# Substitutions in a nanobody against an OmpR/PhoB-type domain protein

A tryptophan projects from a helix near the target's C terminus, offering its broad aromatic ring to a binder. The target is an OmpR/PhoB-type domain-containing protein from the Alteromonas/Salinimonas group, and the binder is a nanobody of 116 residues. Every structure and binding effect described here is predicted by computation, not measured.

Target sequence: MSMHPTSLKYDHTTRTVSNGQGASRVLSPQCAHLLELFLTQENHIVTRKQMREVIWRHNIVSEDMINHLICRLRKELKTLPGETCWQIEAIPKVGYRMLLTEQEKHDIKYWLHRCGSWFSGSE

Starting nanobody: EVQLVESGGGLVQPGRSLTLSCAASGFDIRLYIMGWYRQAPGKQRELVAAIRRSRTNYADSVKGRFTISRDNAKNSIYLQMNSLRPEDTALYYCAAEGMYSDSEYWGQGTQVTVSS

Backbone model:
Amino acid sequence: MSMHPTSLKYDHTTRTVSNGQGASRVLSPQCAHLLELFLTQENHIVTRKQMREVIWRHNIVSEDMINHLICRLRKELKTLPGETCWQIEAIPKVGYRMLLTEQEKHDIKYWLHRCGSWFSGSE
Amino acid sequence: EVQLVESGGGLVQPGRSLTLSCAASGFDIRLYIMGWYRQAPGKQRELVAAIRRSRTNYADSVKGRFTISRDNAKNSIYLQMNSLRPEDTALYYCAAEGMYSDSEYWGQGTQVTVSS
Repeated sequence: MSMHPTSLKYDHTTRTVSNGQGASRVLSPQCAHLLELFLTQENHIVTRKQMREVIWRHNIVSEDMINHLICRLRKELKTLPGETCWQIEAIPKVGYRMLLTEQEKHDIKYWLHRCGSWFSGSE
Repeated sequence: EVQLVESGGGLVQPGRSLTLSCAASGFDIRLYIMGWYRQAPGKQRELVAAIRRSRTNYADSVKGRFTISRDNAKNSIYLQMNSLRPEDTALYYCAAEGMYSDSEYWGQGTQVTVSS
């Protein structure tokens, strides 16, 4: 049996999440928008202000509306079967952080491999 | 429809500058590692510069002379090329690789020729 770590994949053109193990789900538009907001942040931290500005585009958004949207995203992501490869944690007075299992594409060695040339140090 | 369109190439004298542009459509560049590659005749395609979020990387041969940048509002990346040399002559490609998907996109390339 090969070791293949589960990781969250996301196709923004179809709003579809998958875990790389054959399971996938189409997210509701608002949940997809929130997921994209997390994924586009460098440290995957989204503030409550950003959520109001980006998702609702106005300031008449209660704390309960924000919390309910986060809850909805958790629920939709939980429909993926198998080992959980994500978490969304609250950060008091800031917002939320999304944690993802293993991101292979963060390393400069990955980018060098993509160029189609392997250096001797790619071992 | 996904498309990467490079522009800004041309013929310039050594020591001069050029700015290349790459406009992306059909996807959000914030979800991608964006890069500039080049291929000179008879050579393998090589990475010139790449940008992932706020992080940039450069080939040693262009460090200090080239700068990659990104404009999220225009869904575009740029390559500022200063102090151009004849060895920078190549077909320059814009490319995108998904950070969370297996998608890979390439532009058609724009020619940069540095000669007297």

Numbering runs sequentially along each chain, without an antibody scheme. Initially, binder I33, A50 and R52 rest against that tryptophan, W111. The binder's CDR1 loop meets target H12, L39 and T40, CDR2 reaches target E42 and H44, and CDR3 runs past target K9, Y10 and K105. Each variant is compared with the working design, the best sequence so far.

## L to G at position 31 and S to K at position 54

With L to G at position 31 and S to K at position 54, the nanobody ranks far worse. Binder L31 originally lies against target H12, L39 and T40, while binder S54 hydrogen-bonds to target E42. Glycine removes a nonpolar side chain and lysine adds length and charge, but the variant cannot be placed reliably, and neither substitution can be blamed alone.

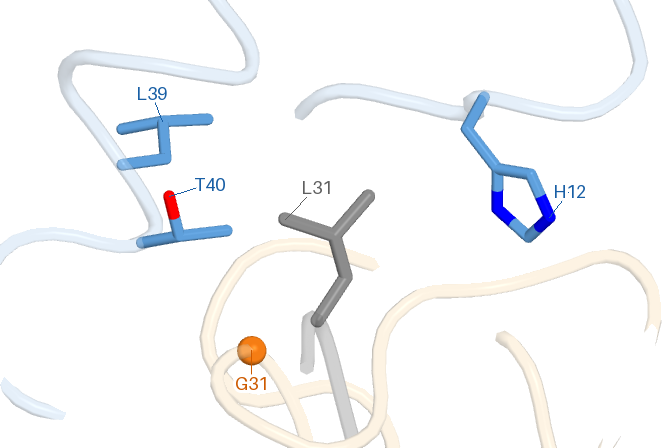
L to G at position 31, with the old side chain gray, the new residue orange, and target H12, L39 and T40 blue. Each close-up shows one of several predicted models, with close polar atoms joined by dashes; a bond that most other predictions lack is treated as absent in the text.

## M to L at position 99 and E to R at position 104

Combining M to L at position 99 with E to R at position 104 is predicted to boost binding, and both enter the working design. In CDR3, M99 only grazes target Q103 and K105, whereas leucine rests on target H106 and hydrogen-bonds to it through the backbone. Binder E104 has no stable partner, but arginine reaches target W118, albeit near the like charge of target R114. The added contacts plausibly outweigh that repulsion and the loss of binder R52's contact with target W111, though each substitution's share is unknown.

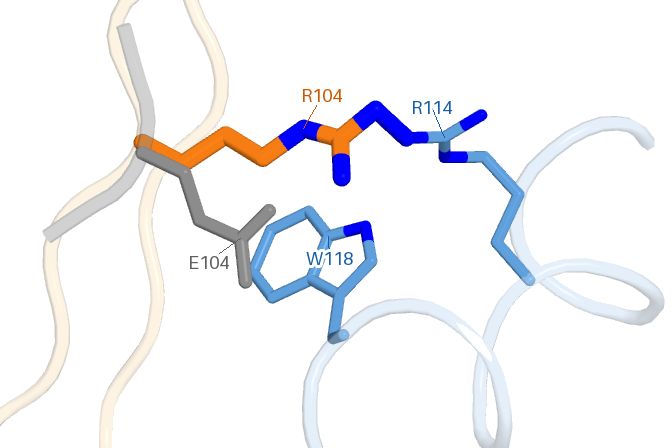
E to R at position 104, with target R114 and W118.

## R to Y at position 53

The variant with R to Y at position 53 scores above the working design and replaces it. Both versions of this CDR2 residue hydrogen-bond to the backbone of target L39 and touch target E42. Tyrosine also covers target T40 and Q41, and binder L31 gains contact with target H12. A flat ring appears to fit this surface better than a flexible, charged chain.

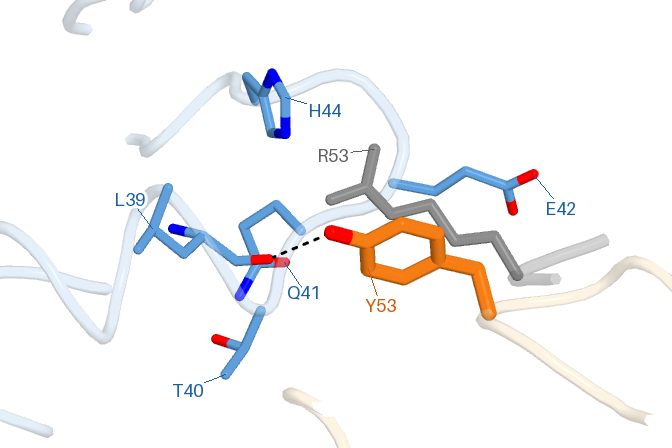
R to Y at position 53, with target L39, T40, Q41, E42 and H44.

## R to I at position 30

Changing R to I at position 30 is predicted to diminish binding, so arginine stays. Either side chain contacts target T40 from CDR1, but binder Y53 loses touch with target Q41. The branched isoleucine may disturb the neighbouring loop, although the contacts at position 30 itself offer no explanation.

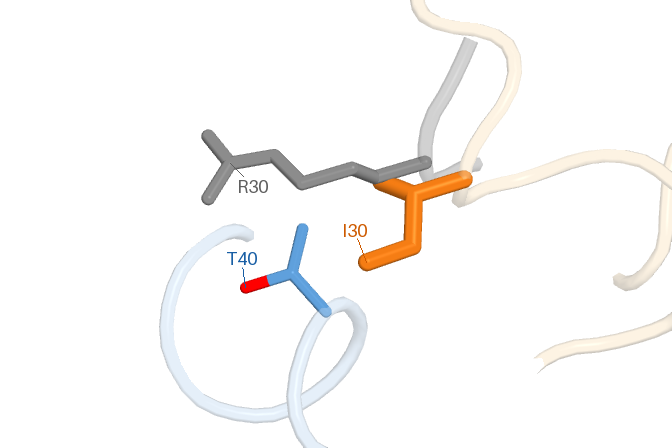
R to I at position 30, beside target T40.

## A to G at position 50

Substituting A to G at position 50 leaves the ranking about the same, and alanine is retained. Its methyl group in CDR2 sits against target W111, which glycine hardly reaches. This small contact seems to contribute little.

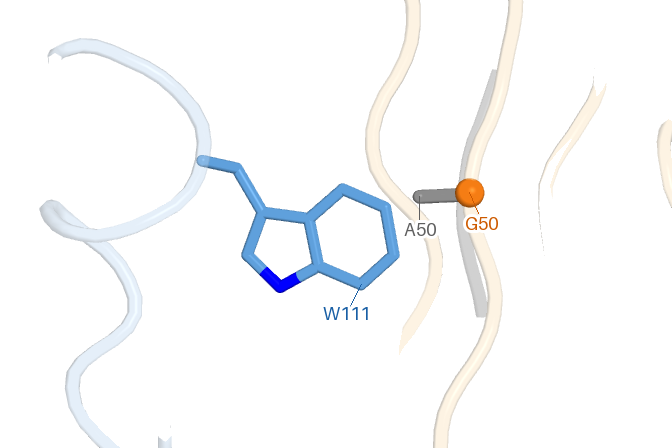
A to G at position 50, beside target W111.

## L to I at position 99

The variant with L to I at position 99 is inferior by the score and is set aside. Isoleucine preserves both the packing and the backbone hydrogen bond with target H106. Elsewhere, binder A50 and E97 gain contacts with target I108 and W111 respectively, while binder S54 loses its backbone hydrogen bond to target E42. Branching nearer the backbone may subtly alter how the loops settle.

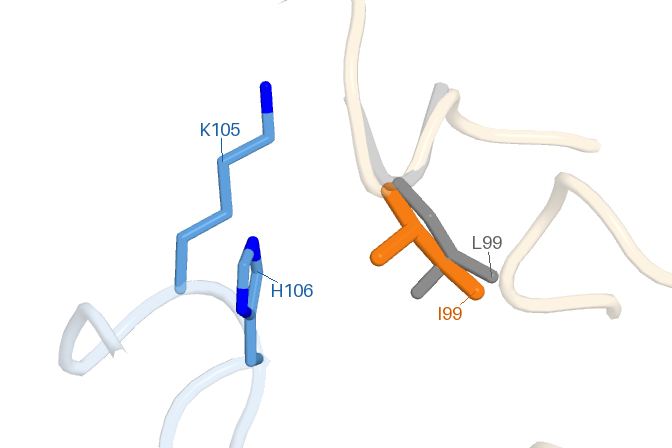
L to I at position 99, with target K105 and H106.

## F to V at position 27

With F to V at position 27, the nanobody is predicted to bind better, and valine is carried forward. The bulky phenylalanine in CDR1 only brushes target H12, whereas valine settles against it. A compact side chain may allow a closer fit here. The gain comes although binder E97 loses its salt bridge to target R114 and binder W106 leaves target W118.

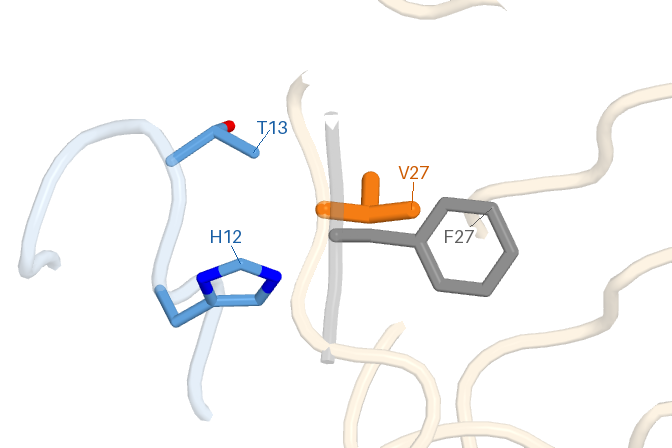
F to V at position 27, with target H12 and T13.

## R to D at position 52

The variant with R to D at position 52 scores about level with the working design, which keeps arginine. Both residues lie against target W111 despite their opposite charges. Binder R55 loses a salt bridge to target E42, while binder E97 and W106 recover their contacts with target R114 and W118. These changes may roughly cancel.

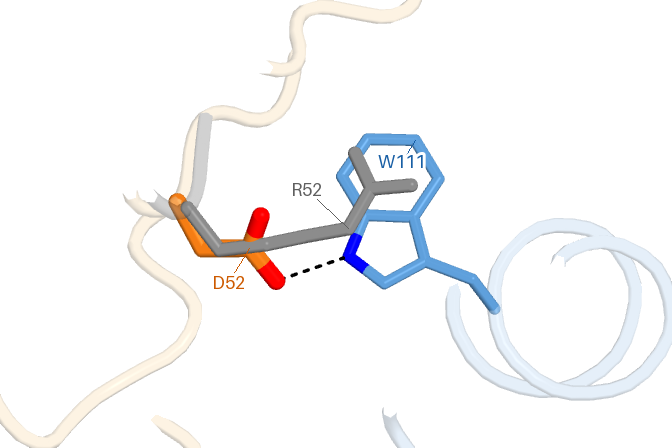
R to D at position 52, beside target W111.

## L to N at position 31

On its own, L to N at position 31 is predicted to diminish binding greatly, so leucine remains. It fits against target H12, L39 and T40, all of which asparagine scarcely reaches. Binder D28 and Y32 also lose their hydrogen bonds to target H12, and new contacts with target I108 and R114 do not compensate. Since the two side chains are similar in size, this patch probably needs leucine's nonpolar surface to seat CDR1.

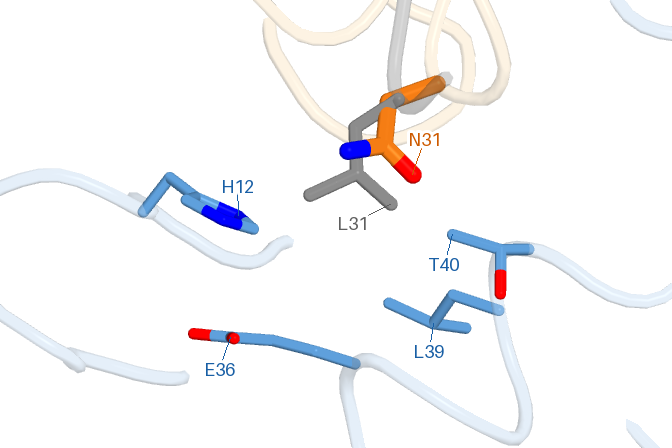
L to N at position 31, with target H12, E36, L39 and T40.

## G to Y at position 98 and Y to G at position 100

Pairing G to Y at position 98 with Y to G at position 100 scores far below the working design and is discarded. Beforehand, binder G98 makes a backbone hydrogen bond to target K105. Binder Y100 pairs backbones with target Y10, rests on target L39 and H106, and hydrogen-bonds to target H44. The variant has no dependable modelled placement, so crowding at 98 and a vacancy at 100 both remain possible causes.

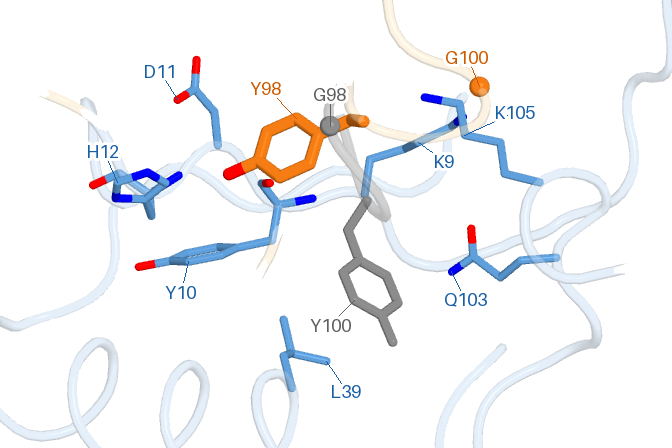
G to Y at position 98 and Y to G at position 100, overlaid on the earlier pose with target Y10, L39 and K105.

## L to N at position 31 and D to A at position 102

A variant joining L to N at position 31 with D to A at position 102 ranks far worse and is dropped. It removes the leucine that meets target H12, L39 and T40 and the CDR3 carboxylate that pairs with target K9. No trustworthy arrangement of the complex emerges. Because asparagine at 31 is already very costly alone, the value of the salt bridge stays unknown.

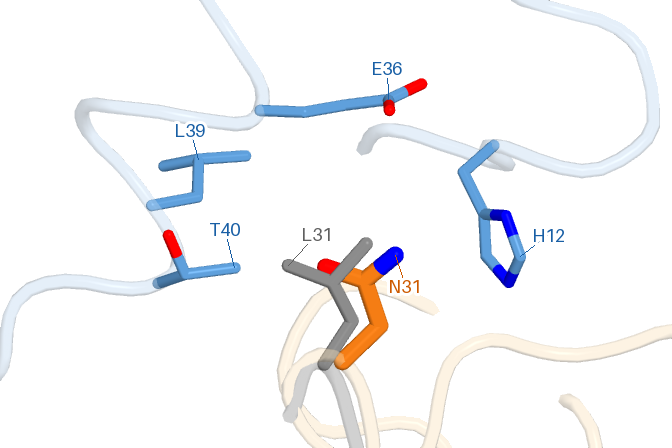
L to N at position 31, overlaid on the earlier pose with target H12, E36, L39 and T40.

## L to H at position 99 and Y to N at position 100

With L to H at position 99 and Y to N at position 100, the nanobody is predicted to bind far worse, and neither is kept. In the current working design, L99 only skims target Q103, K105 and H106, while binder Y100 is closely engaged. Losing the ring that spans target L39, H44 and H106 is a plausible cause, but the variant's position is uncertain and histidine may contribute.

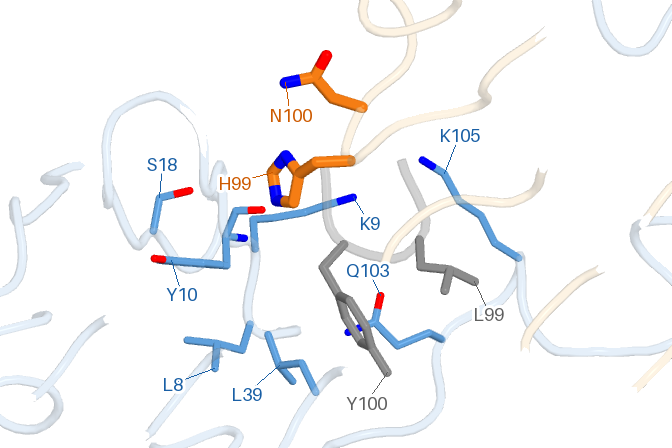
L to H at position 99 and Y to N at position 100, overlaid on the earlier pose with target Y10, L39, Q103 and K105.

## Y to S at position 53 and L to R at position 99

Together, Y to S at position 53 and L to R at position 99 are far inferior by the score, leaving the working design unchanged. Serine hydrogen-bonds to target E42 but gives up tyrosine's packing and its bond to the backbone of target L39. Arginine makes only glancing contact with target L39 and E104. The nanobody shifts and its S54 loses hydrogen bonding to target E42, suggesting a disturbance beyond the substituted sites.

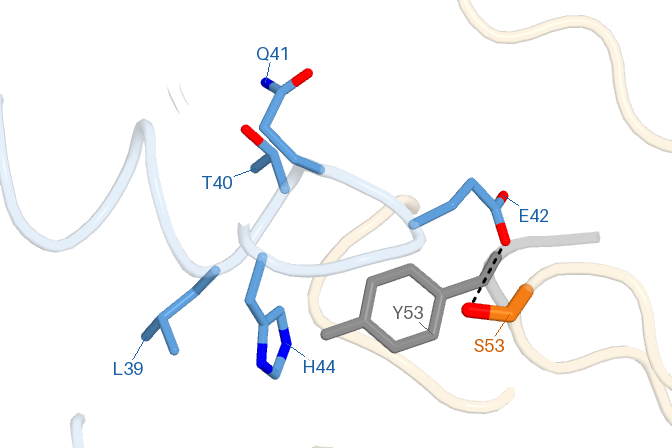
Y to S at position 53, with target L39, T40, Q41, E42 and H44.

## S to E at position 54 and A to I at position 96

The combination of S to E at position 54 and A to I at position 96 ranks far worse and is not adopted. Binder S54's hydrogen bonds to target E42 disappear, as does binder A96's faint contact with target F119. The nanobody takes a different pose in which neither new residue has a lasting partner. Repulsion from target E42 could be responsible, as could added bulk at the base of CDR3.

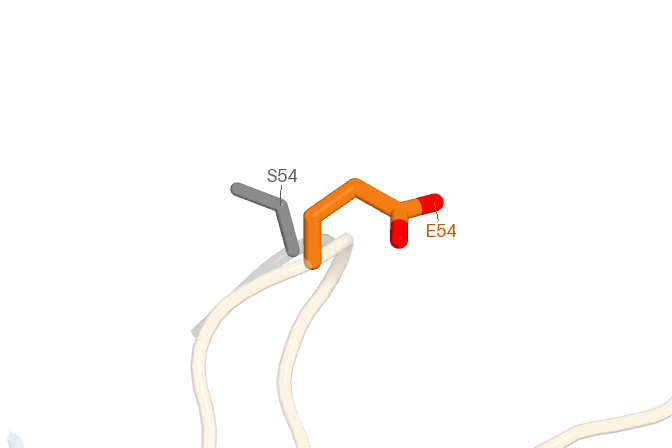
S to E at position 54, with the old binder overlaid on the new pose and no target residue near enough to draw.

## Y to M at position 100

The single substitution Y to M at position 100 is predicted to diminish binding sharply, so tyrosine stays. Methionine keeps the backbone pairing with target Y10 and nestles among target L8, Y10, L39 and L100. However, it loses the hydrogen bond to target H44 and the contact with target H106. Nonpolar packing alone apparently cannot replace a ring tipped with a hydroxyl.

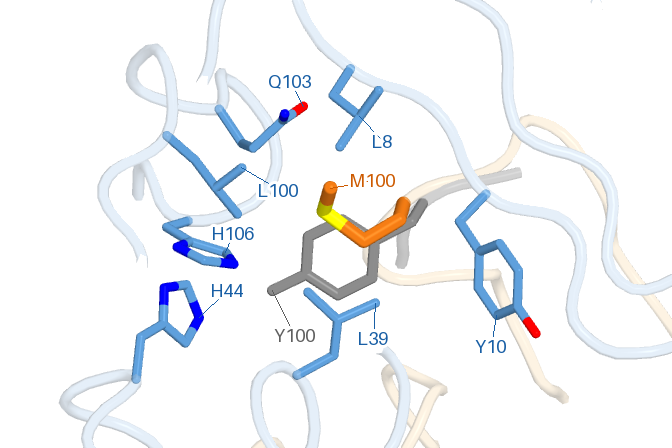
Y to M at position 100, with target L8, Y10, L39, H44, L100 and H106.

## Y to N at position 53 and Y to F at position 100

The variant carrying Y to N at position 53 and Y to F at position 100 scores far below the working design, which retains both tyrosines. Asparagine still touches target E42 but loses target L39 and T40. Phenylalanine preserves the contacts with target Y10, L39 and H106 and adds target L100, yet has no hydroxyl for target H44. Salt bridges to target E42 and K105 also vanish. The result fits a role for that hydroxyl without isolating it.

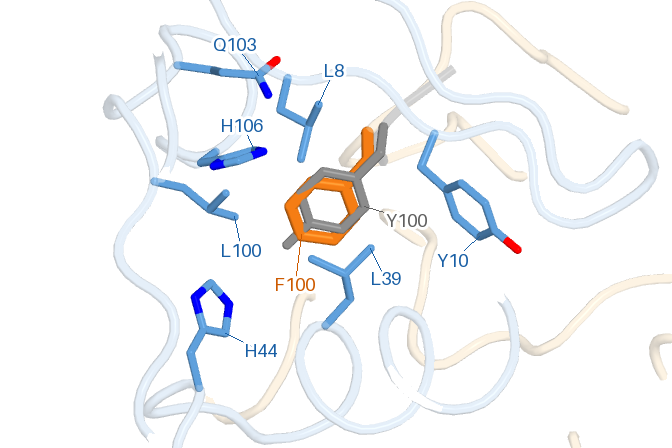
Y to F at position 100, with target Y10, L39, H44, L100 and H106.

## R to E at position 30

With R to E at position 30, the design ranks worse, and arginine again remains. Glutamate still meets target T40, and contacts with target I108 and W111 appear elsewhere, so the contacts do not explain the decline. As isoleucine also falls short here, arginine's length or positive charge may matter.

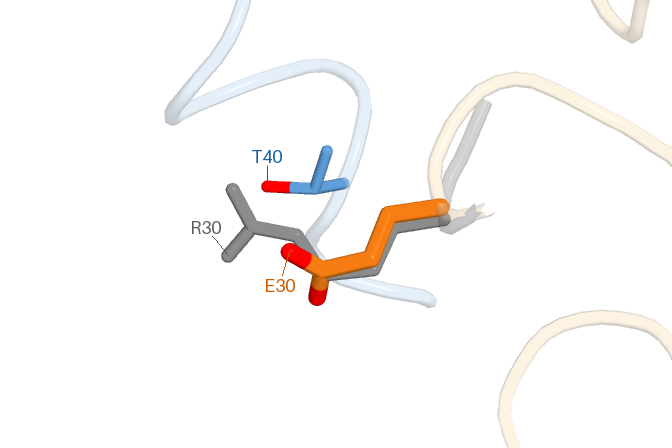
R to E at position 30, beside target T40.

## L to Y at position 31 and R to Y at position 52

Introducing L to Y at position 31 and R to Y at position 52 gives a variant predicted to bind far worse, and neither is retained. Binder Y31 keeps target H12 and T40 but trades target L39 for E36. Binder Y52 leaves target W111 to lie against target H106 and hydrogen-bond to its backbone. Binder Y32 loses its hydrogen bond to target H12, and binder Y37 and A50 lose contact with target F119 and W111. Either ring may be too bulky for the original fit.

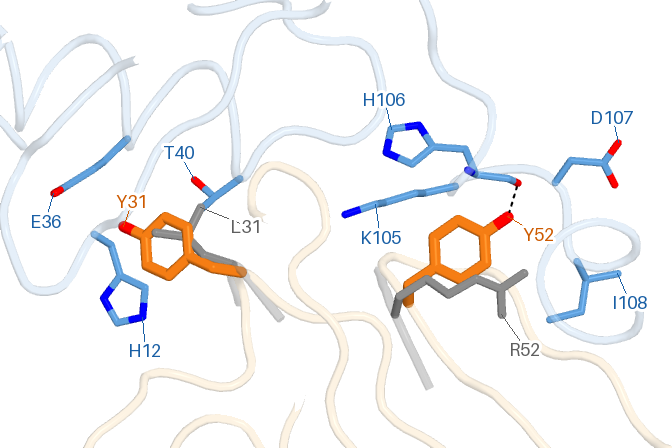
L to Y at position 31 and R to Y at position 52, with target H12, E36, T40 and H106.

## What the predictions favor

The best design overall carries F to V at position 27, R to Y at position 53, M to L at position 99 and E to R at position 104. It ranks far better than the starting nanobody, and its interface is modelled with confidence.

Final nanobody: EVQLVESGGGLVQPGRSLTLSCAASGVDIRLYIMGWYRQAPGKQRELVAAIRYSRTNYADSVKGRFTISRDNAKNSIYLQMNSLRPEDTALYYCAAEGLYSDSRYWGQGTQVTVSS

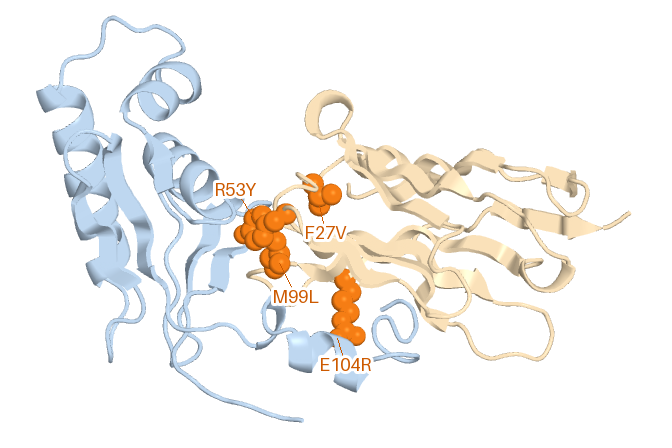
The whole final complex, with the target pale blue, the binder pale orange and side chains that differ from the start as orange spheres.

The predictions point most clearly to binder L31 and Y100 as anchors, since a lone substitution at either is very costly. They favor a medium-sized nonpolar side chain at 31 against target H12, L39 and T40, and tyrosine at 100 to pack on target L39 and H106 while hydrogen-bonding to target H44.

Around these anchors, they favor compact valine at binder position 27, arginine at 30 and tyrosine at 53. Leucine at 99 outranks isoleucine, while arginine at 104 is supported only in combination with it. Serine at 54 suits target E42, though its replacements are never tested alone. Binder positions 50 and 52, facing target W111, tolerate glycine and aspartate respectively.

The changes to avoid, by these predictions, are a polar residue at 31, loss of the tyrosine at 100, and substitutions that gain scattered contacts while giving up the hydrogen bonds to target H12 and H44.